# Side-chain swaps in a minibinder against a nuclear transport factor 2 family protein

A loop glycine, its backbone open to hydrogen bonding, marked the binding site on this nuclear transport factor 2 family protein from Bacteroidota. The helices around it offered a hydrophobic patch with a polar rim to a 94-residue minibinder. Structures and binding outcomes alike were computer predictions, based on a model's assessment of the interface and never measured.

Target sequence: MSNNLATVQQIYACFAQGDIPGILAKLADNVTFFNGSNPAVAPFGGTFRGKDGVLQFFQNLGVTTQTTHFEPSNFREEGGKIVNDVLHNGIVTPTGKPFSVMALFTWSFNEAGQVTDWKGTGDFSSINNAF

Starting binder: SREERRRLGLEILAIVREAYESDPEVRRQIEEAQARRSKVRIFELLWDQGKDSKNPRLLNQILFGGFAPVLNGNFARTAIPEGFERAEAIIRAL

Modelled complex:
Amino acid sequence: MSNNLATVQQIYACFAQGDIPGILAKLADNVTFFNGSNPAVAPFGGTFRGKDGVLQFFQNLGVTTQTTHFEPSNFREEGGKIVNDVLHNGIVTPTGKPFSVMALFTWSFNEAGQVTDWKGTGDFSSINNAF
Amino acid sequence: SREERRRLGLEILAIVREAYESDPEVRRQIEEAQARRSKVRIFELLWDQGKDSKNPRLLNQILFGGFAPVLNGNFARTAIPEGFERAEAIIRAL
Repeated sequence: MSNNLATVQQIYACFAQGDIPGILAKLADNVTFFNGSNPAVAPFGGTFRGKDGVLQFFQNLGVTTQTTHFEPSNFREEGGKIVNDVLHNGIVTPTGKPFSVMALFTWSFNEAGQVTDWKGTGDFSSINNAF
Repeated sequence: SREERRRLGLEILAIVREAYESDPEVRRQIEEAQARRSKVRIFELLWDQGKDSKNPRLLNQILFGGFAPVLNGNFARTAIPEGFERAEAIIRAL
């Protein structure tokens, strides 16, 4: 198991526990997070830069959604990146509507093994439509 | 239950508030982070006070709800004590 794969698995364990500081500790100062949800409706959609931006991403996600299932799978290493699928089910808090998204997560790292980029891509219509 | 969740939220908030009010080093570190506009550092310091409360998700809701103005860069306008007042109001409205 590569050090980068272990880092991603630790991030998912932190997310499952709500341990946001544990996640932030794995990130480079210049990290970028991208989520493919439509930022016109989903406040966690689009690009968030730096640890301050990532904190904002998690704040926006936590205020507007309640995760009911978060299942990473199909891990692989591609050109120094860690790539995996995530089944993400939840409820949009303001509307009470459920969503189910199968996303592709792509993680990039610097030489120190800190995350420099995360991208969540795929079909986000389910969560966009739940807003 | 809803009442149990509210009670636990108030217990968690009391733990974080007590640490801030009674520990000069915690207070100094938070105020220094606020002066430097370090949102992440403020979040980490407040998190450290409540993490042993056995409900990290509720701790997140308290911090992101009550301390959102502090964490969103309105440091000159929103003091940490105001965050405790906001968090209490949020919990009681649950």

From binder helix 3, Lys39 and Val40 lay against target Asp52, Phe43 covered target Ile20, Pro21 and Leu55, and Trp47 rested on the target's Gly18 loop. From helix 4, Pro56 touched target Gln17, Arg57 and Asn60 hydrogen-bonded to the nearby target backbone, and Phe64 met target Leu55, Phe58 and Gln59. Each mutant was made from and compared with the baseline, the best design up to that point.

## R57P/F64Q

R57P/F64Q sharply reduced predicted binding. Binder Arg57 had hydrogen-bonded to the backbone of target Phe15 and Ala16, while Phe64 had covered hydrophobic surface. Proline cannot donate such bonds and glutamine is polar, so either swap could explain why the mutant could not be placed reliably.

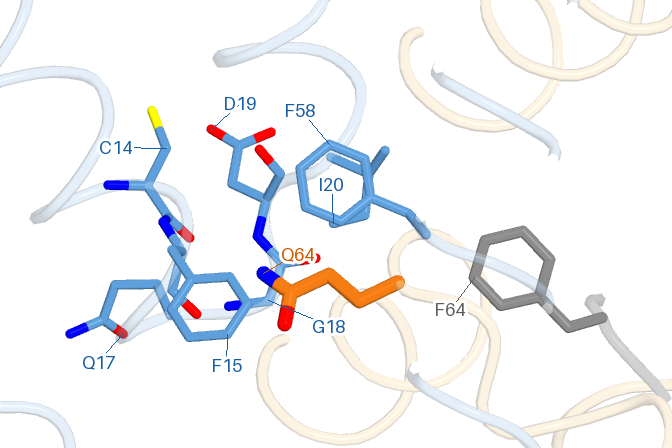
F64Q laid onto the earlier pose near target Phe15, Ile20 and Phe58, with the old side chain gray, the new one orange and the target's residues blue. Here and below, any dashes link polar atoms that lie close in one sampled model; the description keeps to bonds found in a majority of the models.

## P56K/N72R

With P56K/N72R, predicted binding was greatly reduced. In binder helix 4, Pro56 had leaned on target Gln17, and Asn72 had only grazed target Gln56 and Gln59. No dependable complex emerged, perhaps because a compact ring was lost or because two long, positive side chains fitted poorly.

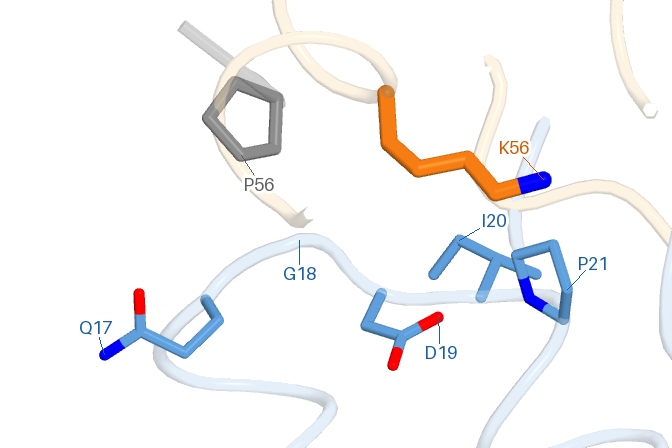
P56K laid onto the earlier pose beside target Gln17, Gly18 and Asp19.

## I91L/L94Q

I91L/L94Q greatly improved predicted binding and became the baseline. Neither position, in binder helix 5 and at the chain's end, had a lasting target contact before or after. Elsewhere, binder Glu44 gained contact with target Pro21, and binder Asn60 and Phe64 with target Ile20. The fold may have settled differently, but the contacts gave no direct explanation.

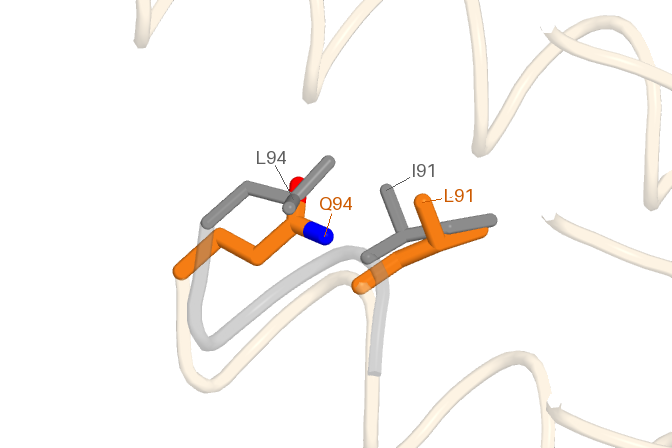
I91L/L94Q, with no target residue close enough to be drawn.

## E44I/L71S

Predicted binding was strongly reduced by E44I/L71S, and the binder's placement became uncertain. Glu44 in binder helix 3 had touched target Pro21, and Leu71 in helix 4 had lain against target Leu55 and Gln59. Serine may have been too small to replace leucine, or branched isoleucine may have suited position 44 poorly.

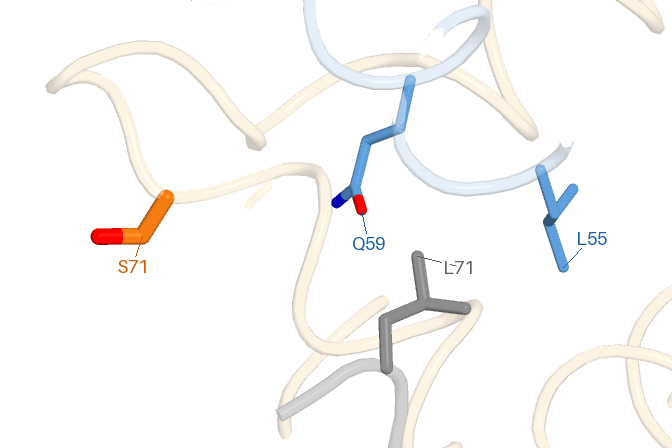
L71S overlaid on the earlier pose near target Leu55 and Gln59.

## E44D/R57P

The E44D/R57P mutant showed much reduced predicted binding, without a credible docking arrangement. Binder Glu44 had reached target Pro21, and binder Arg57 had bonded to the backbone of target Ala16. Aspartate kept the charge but shortened the reach, while a second consecutive proline may have distorted the start of helix 4.

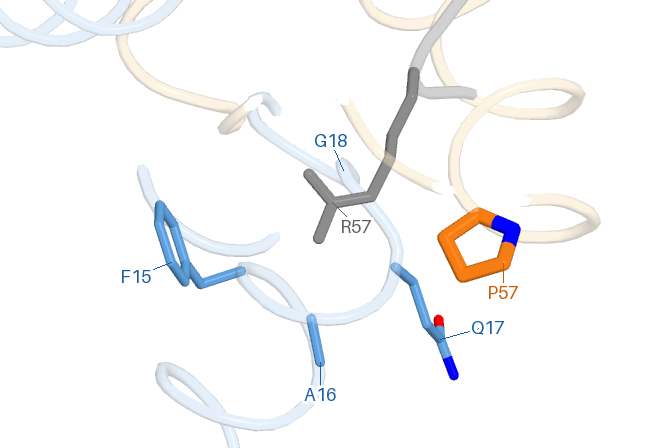
R57P overlaid on the earlier pose beside target Phe15, Ala16 and Gln17.

## F43S/F64K

F43S/F64K reduced predicted binding severely. Both binder rings had rested on target Ile20 and Leu55, in the middle of the hydrophobic patch. A small hydroxyl and a charged amine would cover that surface poorly, which probably explained the lack of a settled pose.

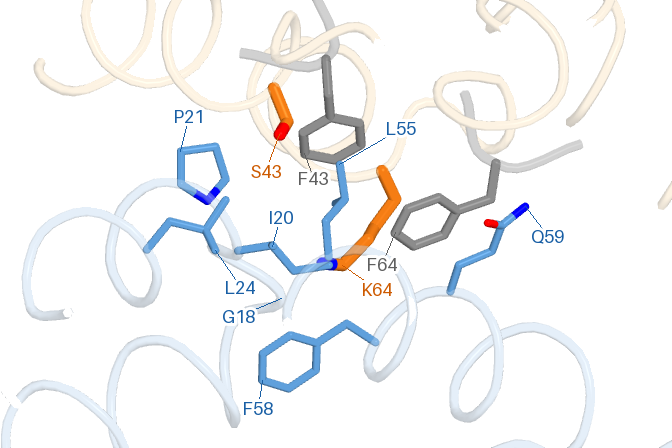
F43S/F64K laid onto the earlier pose around target Ile20, Pro21, Leu55 and Phe58.

## K39L/F64I

After K39L/F64I, predicted binding was greatly reduced, and no trustworthy pose remained. Binder Lys39 had lain along target Asp52 and hydrogen-bonded to target Gln56, a polar role that leucine could not fill. Isoleucine kept binder position 64 hydrophobic but lacked the flat ring that had met target Phe58.

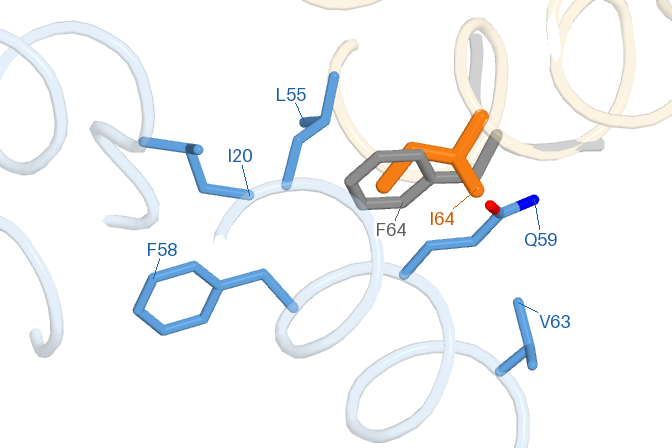
F64I overlaid on the earlier pose near target Leu55, Phe58 and Gln59.

## K39Y/V40K

K39Y/V40K left predicted binding much reduced and the docking unresolved. Binder Val40 had fitted against target Lys51, Asp52 and Leu55, where a lysine might have been crowded or repelled by the like charge. Tyrosine meanwhile replaced the binder amine that had bonded to target Gln56.

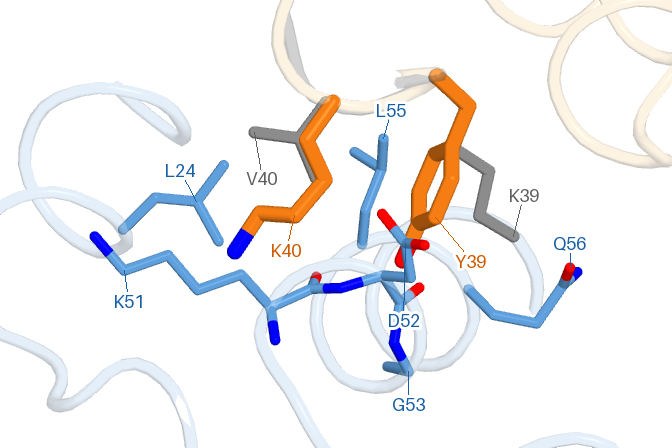
K39Y/V40K laid onto the earlier pose beside target Lys51, Asp52, Leu55 and Gln56.

## R57F/F64T

For R57F/F64T, predicted binding was sharply reduced. The swaps removed the binder side chain that had bonded to target Ala16 and the ring that had spanned target Ile20, Leu55, Phe58 and Gln59. Threonine seemed too small for that surface, though no reliable complex was available to check this.

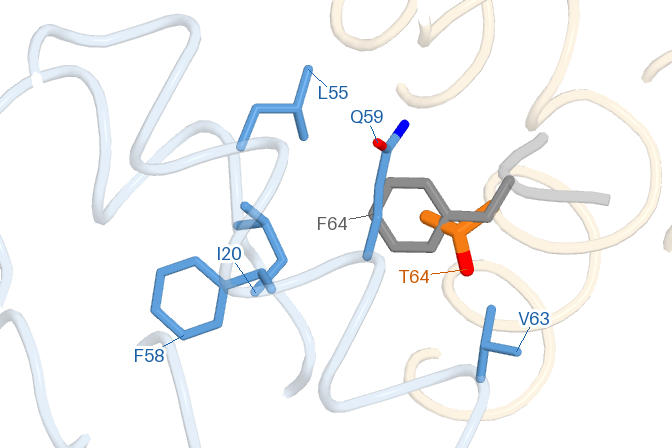
F64T near target Ile20, Leu55, Phe58 and Gln59.

## E44F/L71V

E44F/L71V strongly reduced predicted binding, leaving the binder's position in doubt. A bulky ring replaced the binder glutamate beside target Pro21, and valine shortened the side chain that had reached target Leu55 and Gln59. Crowding at one spot and lost packing at the other were both plausible.

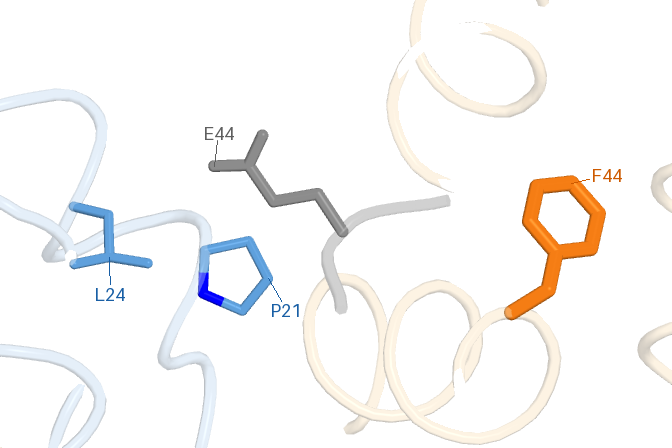
E44F overlaid on the earlier pose near target Pro21 and Leu24.

## W47N/P56Y

Predicted binding was heavily reduced with W47N/P56Y, which gave no convincing pose. Binder Trp47 had covered target Asp19 and Pro21, while binder Pro56 had sat against target Gln17 and Gly18. Asparagine offered far less surface than tryptophan, and tyrosine may have been too large so close to the loop.

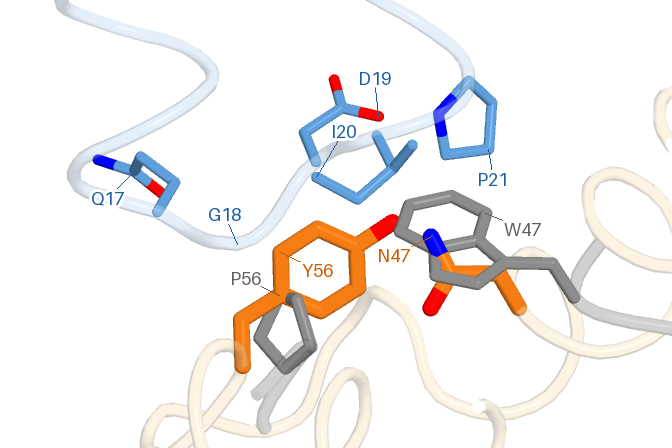
W47N/P56Y around target Gln17, Gly18, Asp19 and Pro21.

## K39G/F64L

The K39G/F64L swaps greatly reduced predicted binding, and the mutant could not be docked with confidence. Glycine removed the binder side chain that had met target Asp52 and Gln56, and may have loosened helix 3. Leucine, although hydrophobic and comfortable in helices, may not have matched the ring's fit against target Phe58.

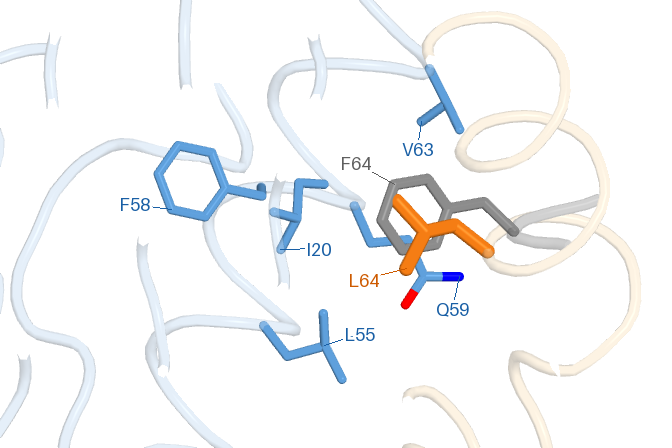
F64L near target Ile20, Leu55 and Phe58.

## K39Y/R57W

With K39Y/R57W, predicted binding was much reduced. Binder Tyr39 lost lysine's hydrogen bond to target Gln56 and only brushed that helix, while binder Trp57 lay on target Phe15 and Gly18 instead of bonding to Ala16. The binder shifted, perhaps to accommodate the larger rings, and its Pro56, Asn60 and Leu71 lost their packing against target Gly18, Ile20 and Gln59, respectively.

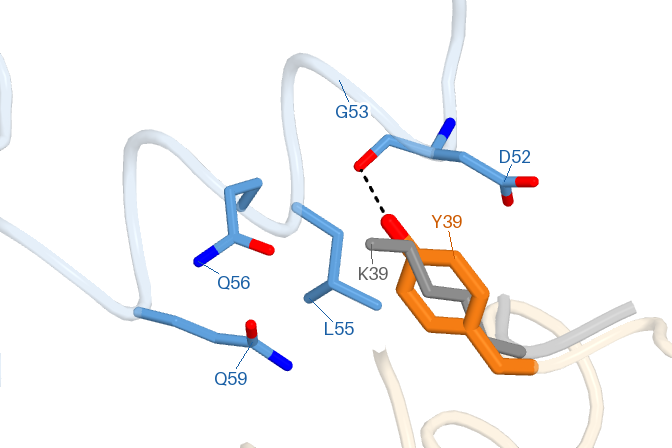
K39Y beside target Asp52, Leu55, Gln56 and Gln59.

## A19K/F64Q

A19K/F64Q reduced predicted binding steeply and yielded no dependable pose. Ala19 in binder helix 1 had made no persistent target contact, whereas binder Phe64 had covered the hydrophobic patch. Losing the ring was the likelier cause, although the lysine could have disturbed the binder's own fold.

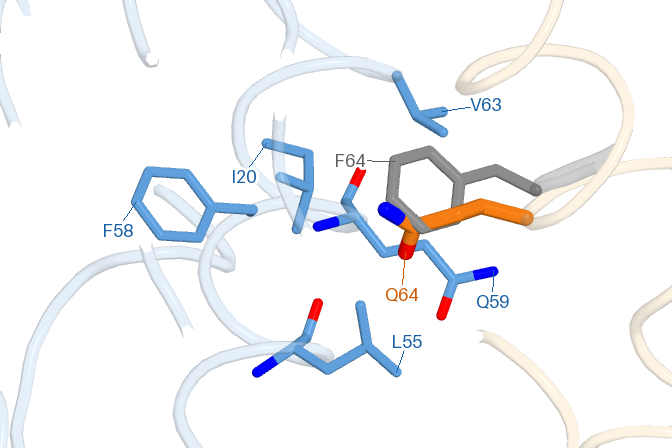
F64Q near target Ile20, Leu55, Phe58 and Gln59.

## I30L/R57P

In the I30L/R57P mutant, predicted binding was strongly reduced. Position 30 in binder helix 2 stayed out of the interface, while Pro57 gave up the bond to target Ala16 and scarcely reached target Gln17. Binder Asn60 and Phe64 also lost target Ile20, and binder Leu71 lost target Gln59, suggesting a loosening along helix 4 with nothing gained in return.

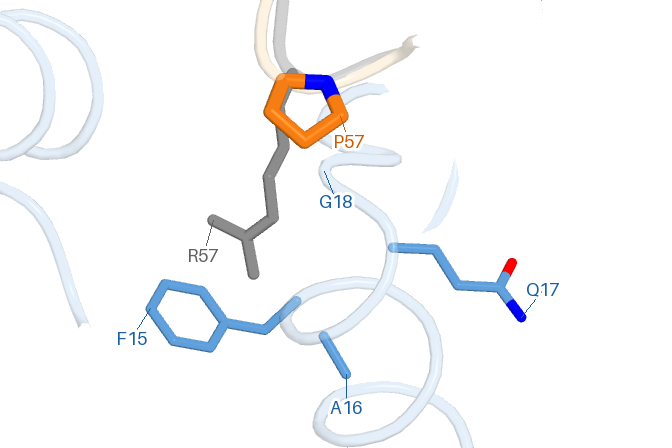
R57P beside target Phe15, Ala16, Gln17 and Gly18.

## R57F/G65K

R57F/G65K improved predicted binding and was carried forward as the baseline. Binder Phe57 exchanged arginine's hydrogen bond for packing across target Ala16, Gln17 and Gly18. Further along helix 4, Lys65 reached target Val63, where glycine had made no steady contact. Binder Gln61 gained a hydrogen bond to the backbone of target Gly62, although binder Asn60 and Phe64 lost target Ile20, and Phe64 also lost target Leu55.

The new contacts apparently outweighed the losses, and replacing glycine may have steadied the helix, but neither swap was tested alone. The result also pointed to threonine as the likelier problem in R57F/F64T.

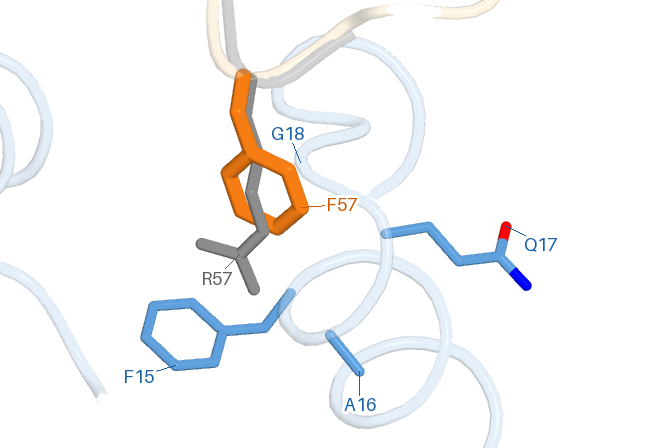
R57F beside target Ala16, Gln17 and Gly18.

## K39Y/F64Y

Predicted binding was sharply reduced by K39Y/F64Y, with no well-defined complex. Binder Lys39 had hydrogen-bonded to the target's Asp52 backbone and to its Gln56, an arrangement a rigid ring would struggle to copy. At binder position 64, the added hydroxyl may have fitted poorly near target Phe58, but K39Y had accompanied earlier losses and could have sufficed.

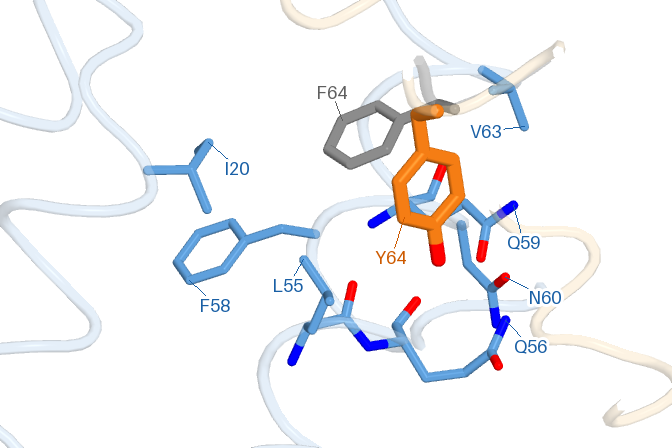
F64Y laid onto the earlier pose near target Phe58, Gln59 and Val63.

## F64Q/R77P

F64Q/R77P greatly reduced predicted binding. Binder Gln64 kept the packing and backbone hydrogen bond to target Gln59 but lost target Phe58. Position 77 had no steady target contact either way, though proline could have disrupted binder helix 5.

Binder Val40 and Trp47 picked up target Leu24 and Gly18, respectively, and binder Phe57 traded packing on target Ala16 for a backbone bond to Gln17. These gains apparently did not compensate, as binder Asn60 and Gln61 also lost their bonds to target Gly18 and Gly62.

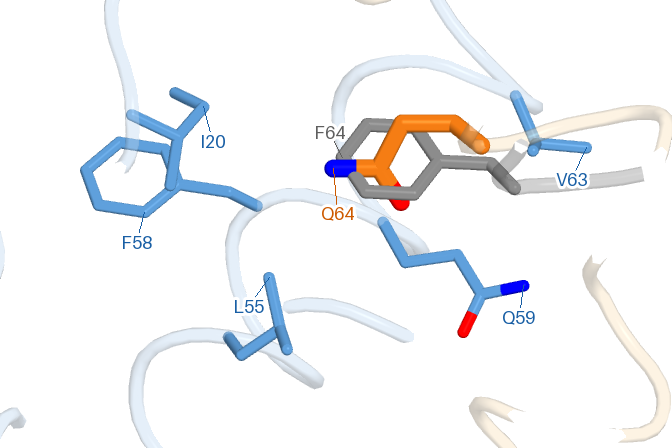
F64Q near target Phe58, Gln59 and Val63.

## V40M/F43Q

After V40M/F43Q, predicted binding was severely reduced, and no reliable placement was found. Binder Val40 and Phe43 had shared target Leu55, with the ring also covering target Ile20 and Pro21. Methionine may have been too long for valine's space, and glutamine too polar for the patch.

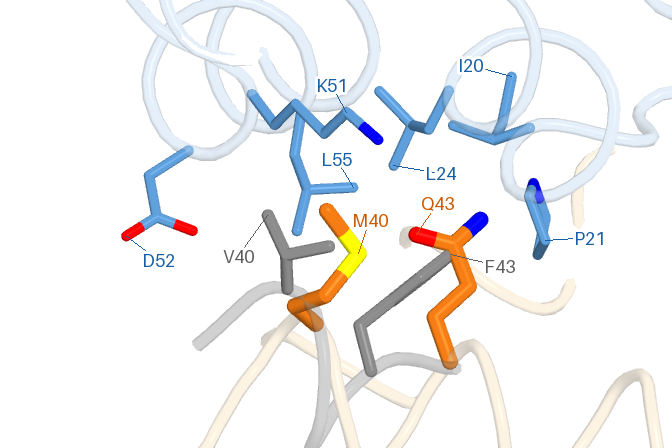
V40M/F43Q around target Ile20, Pro21, Lys51 and Leu55.

## The resulting design

The best design carried R57F/G65K/I91L/L94Q. Its interface was modelled with confidence, and predicted binding was greatly improved over the start.

Final binder: SREERRRLGLEILAIVREAYESDPEVRRQIEEAQARRSKVRIFELLWDQGKDSKNPFLLNQILFKGFAPVLNGNFARTAIPEGFERAEAILRAQ

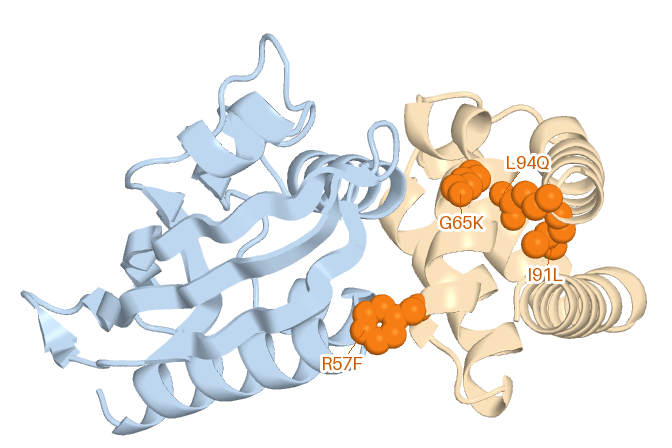
The whole final complex, with the target pale blue, the binder pale orange and the side chains of R57F/G65K/I91L/L94Q as orange spheres.

## What the target wanted from a binder

The predictions favored an aromatic core on binder helices 3 and 4: Phe43 over target Ile20, Pro21 and Leu55, Trp47 over target Asp19 and Pro21, and Phe64 against target Phe58 and Gln59. Around it, they favored compact side chains at binder positions 40 and 56, glutamate at 44 and leucine at 71.

At the rim, the preferred binder residues were hydrogen-bond donors: Lys39 for target Asp52 and Gln56, and Asn60 and Gln61 for the backbones of target Gly18 and Gly62. Binder Phe57 beside the target loop and Lys65 against target Val63 were favored as a pair, as were Leu91 and Gln94 outside the interface.

The predictions argued against replacing binder Phe64, even with other hydrophobic residues, and against polar residues at 43 or 47, longer ones at 40, smaller ones at 71, proline at 57 and loss of Lys39. Every mutant carried two swaps, so each single-position preference remained an inference.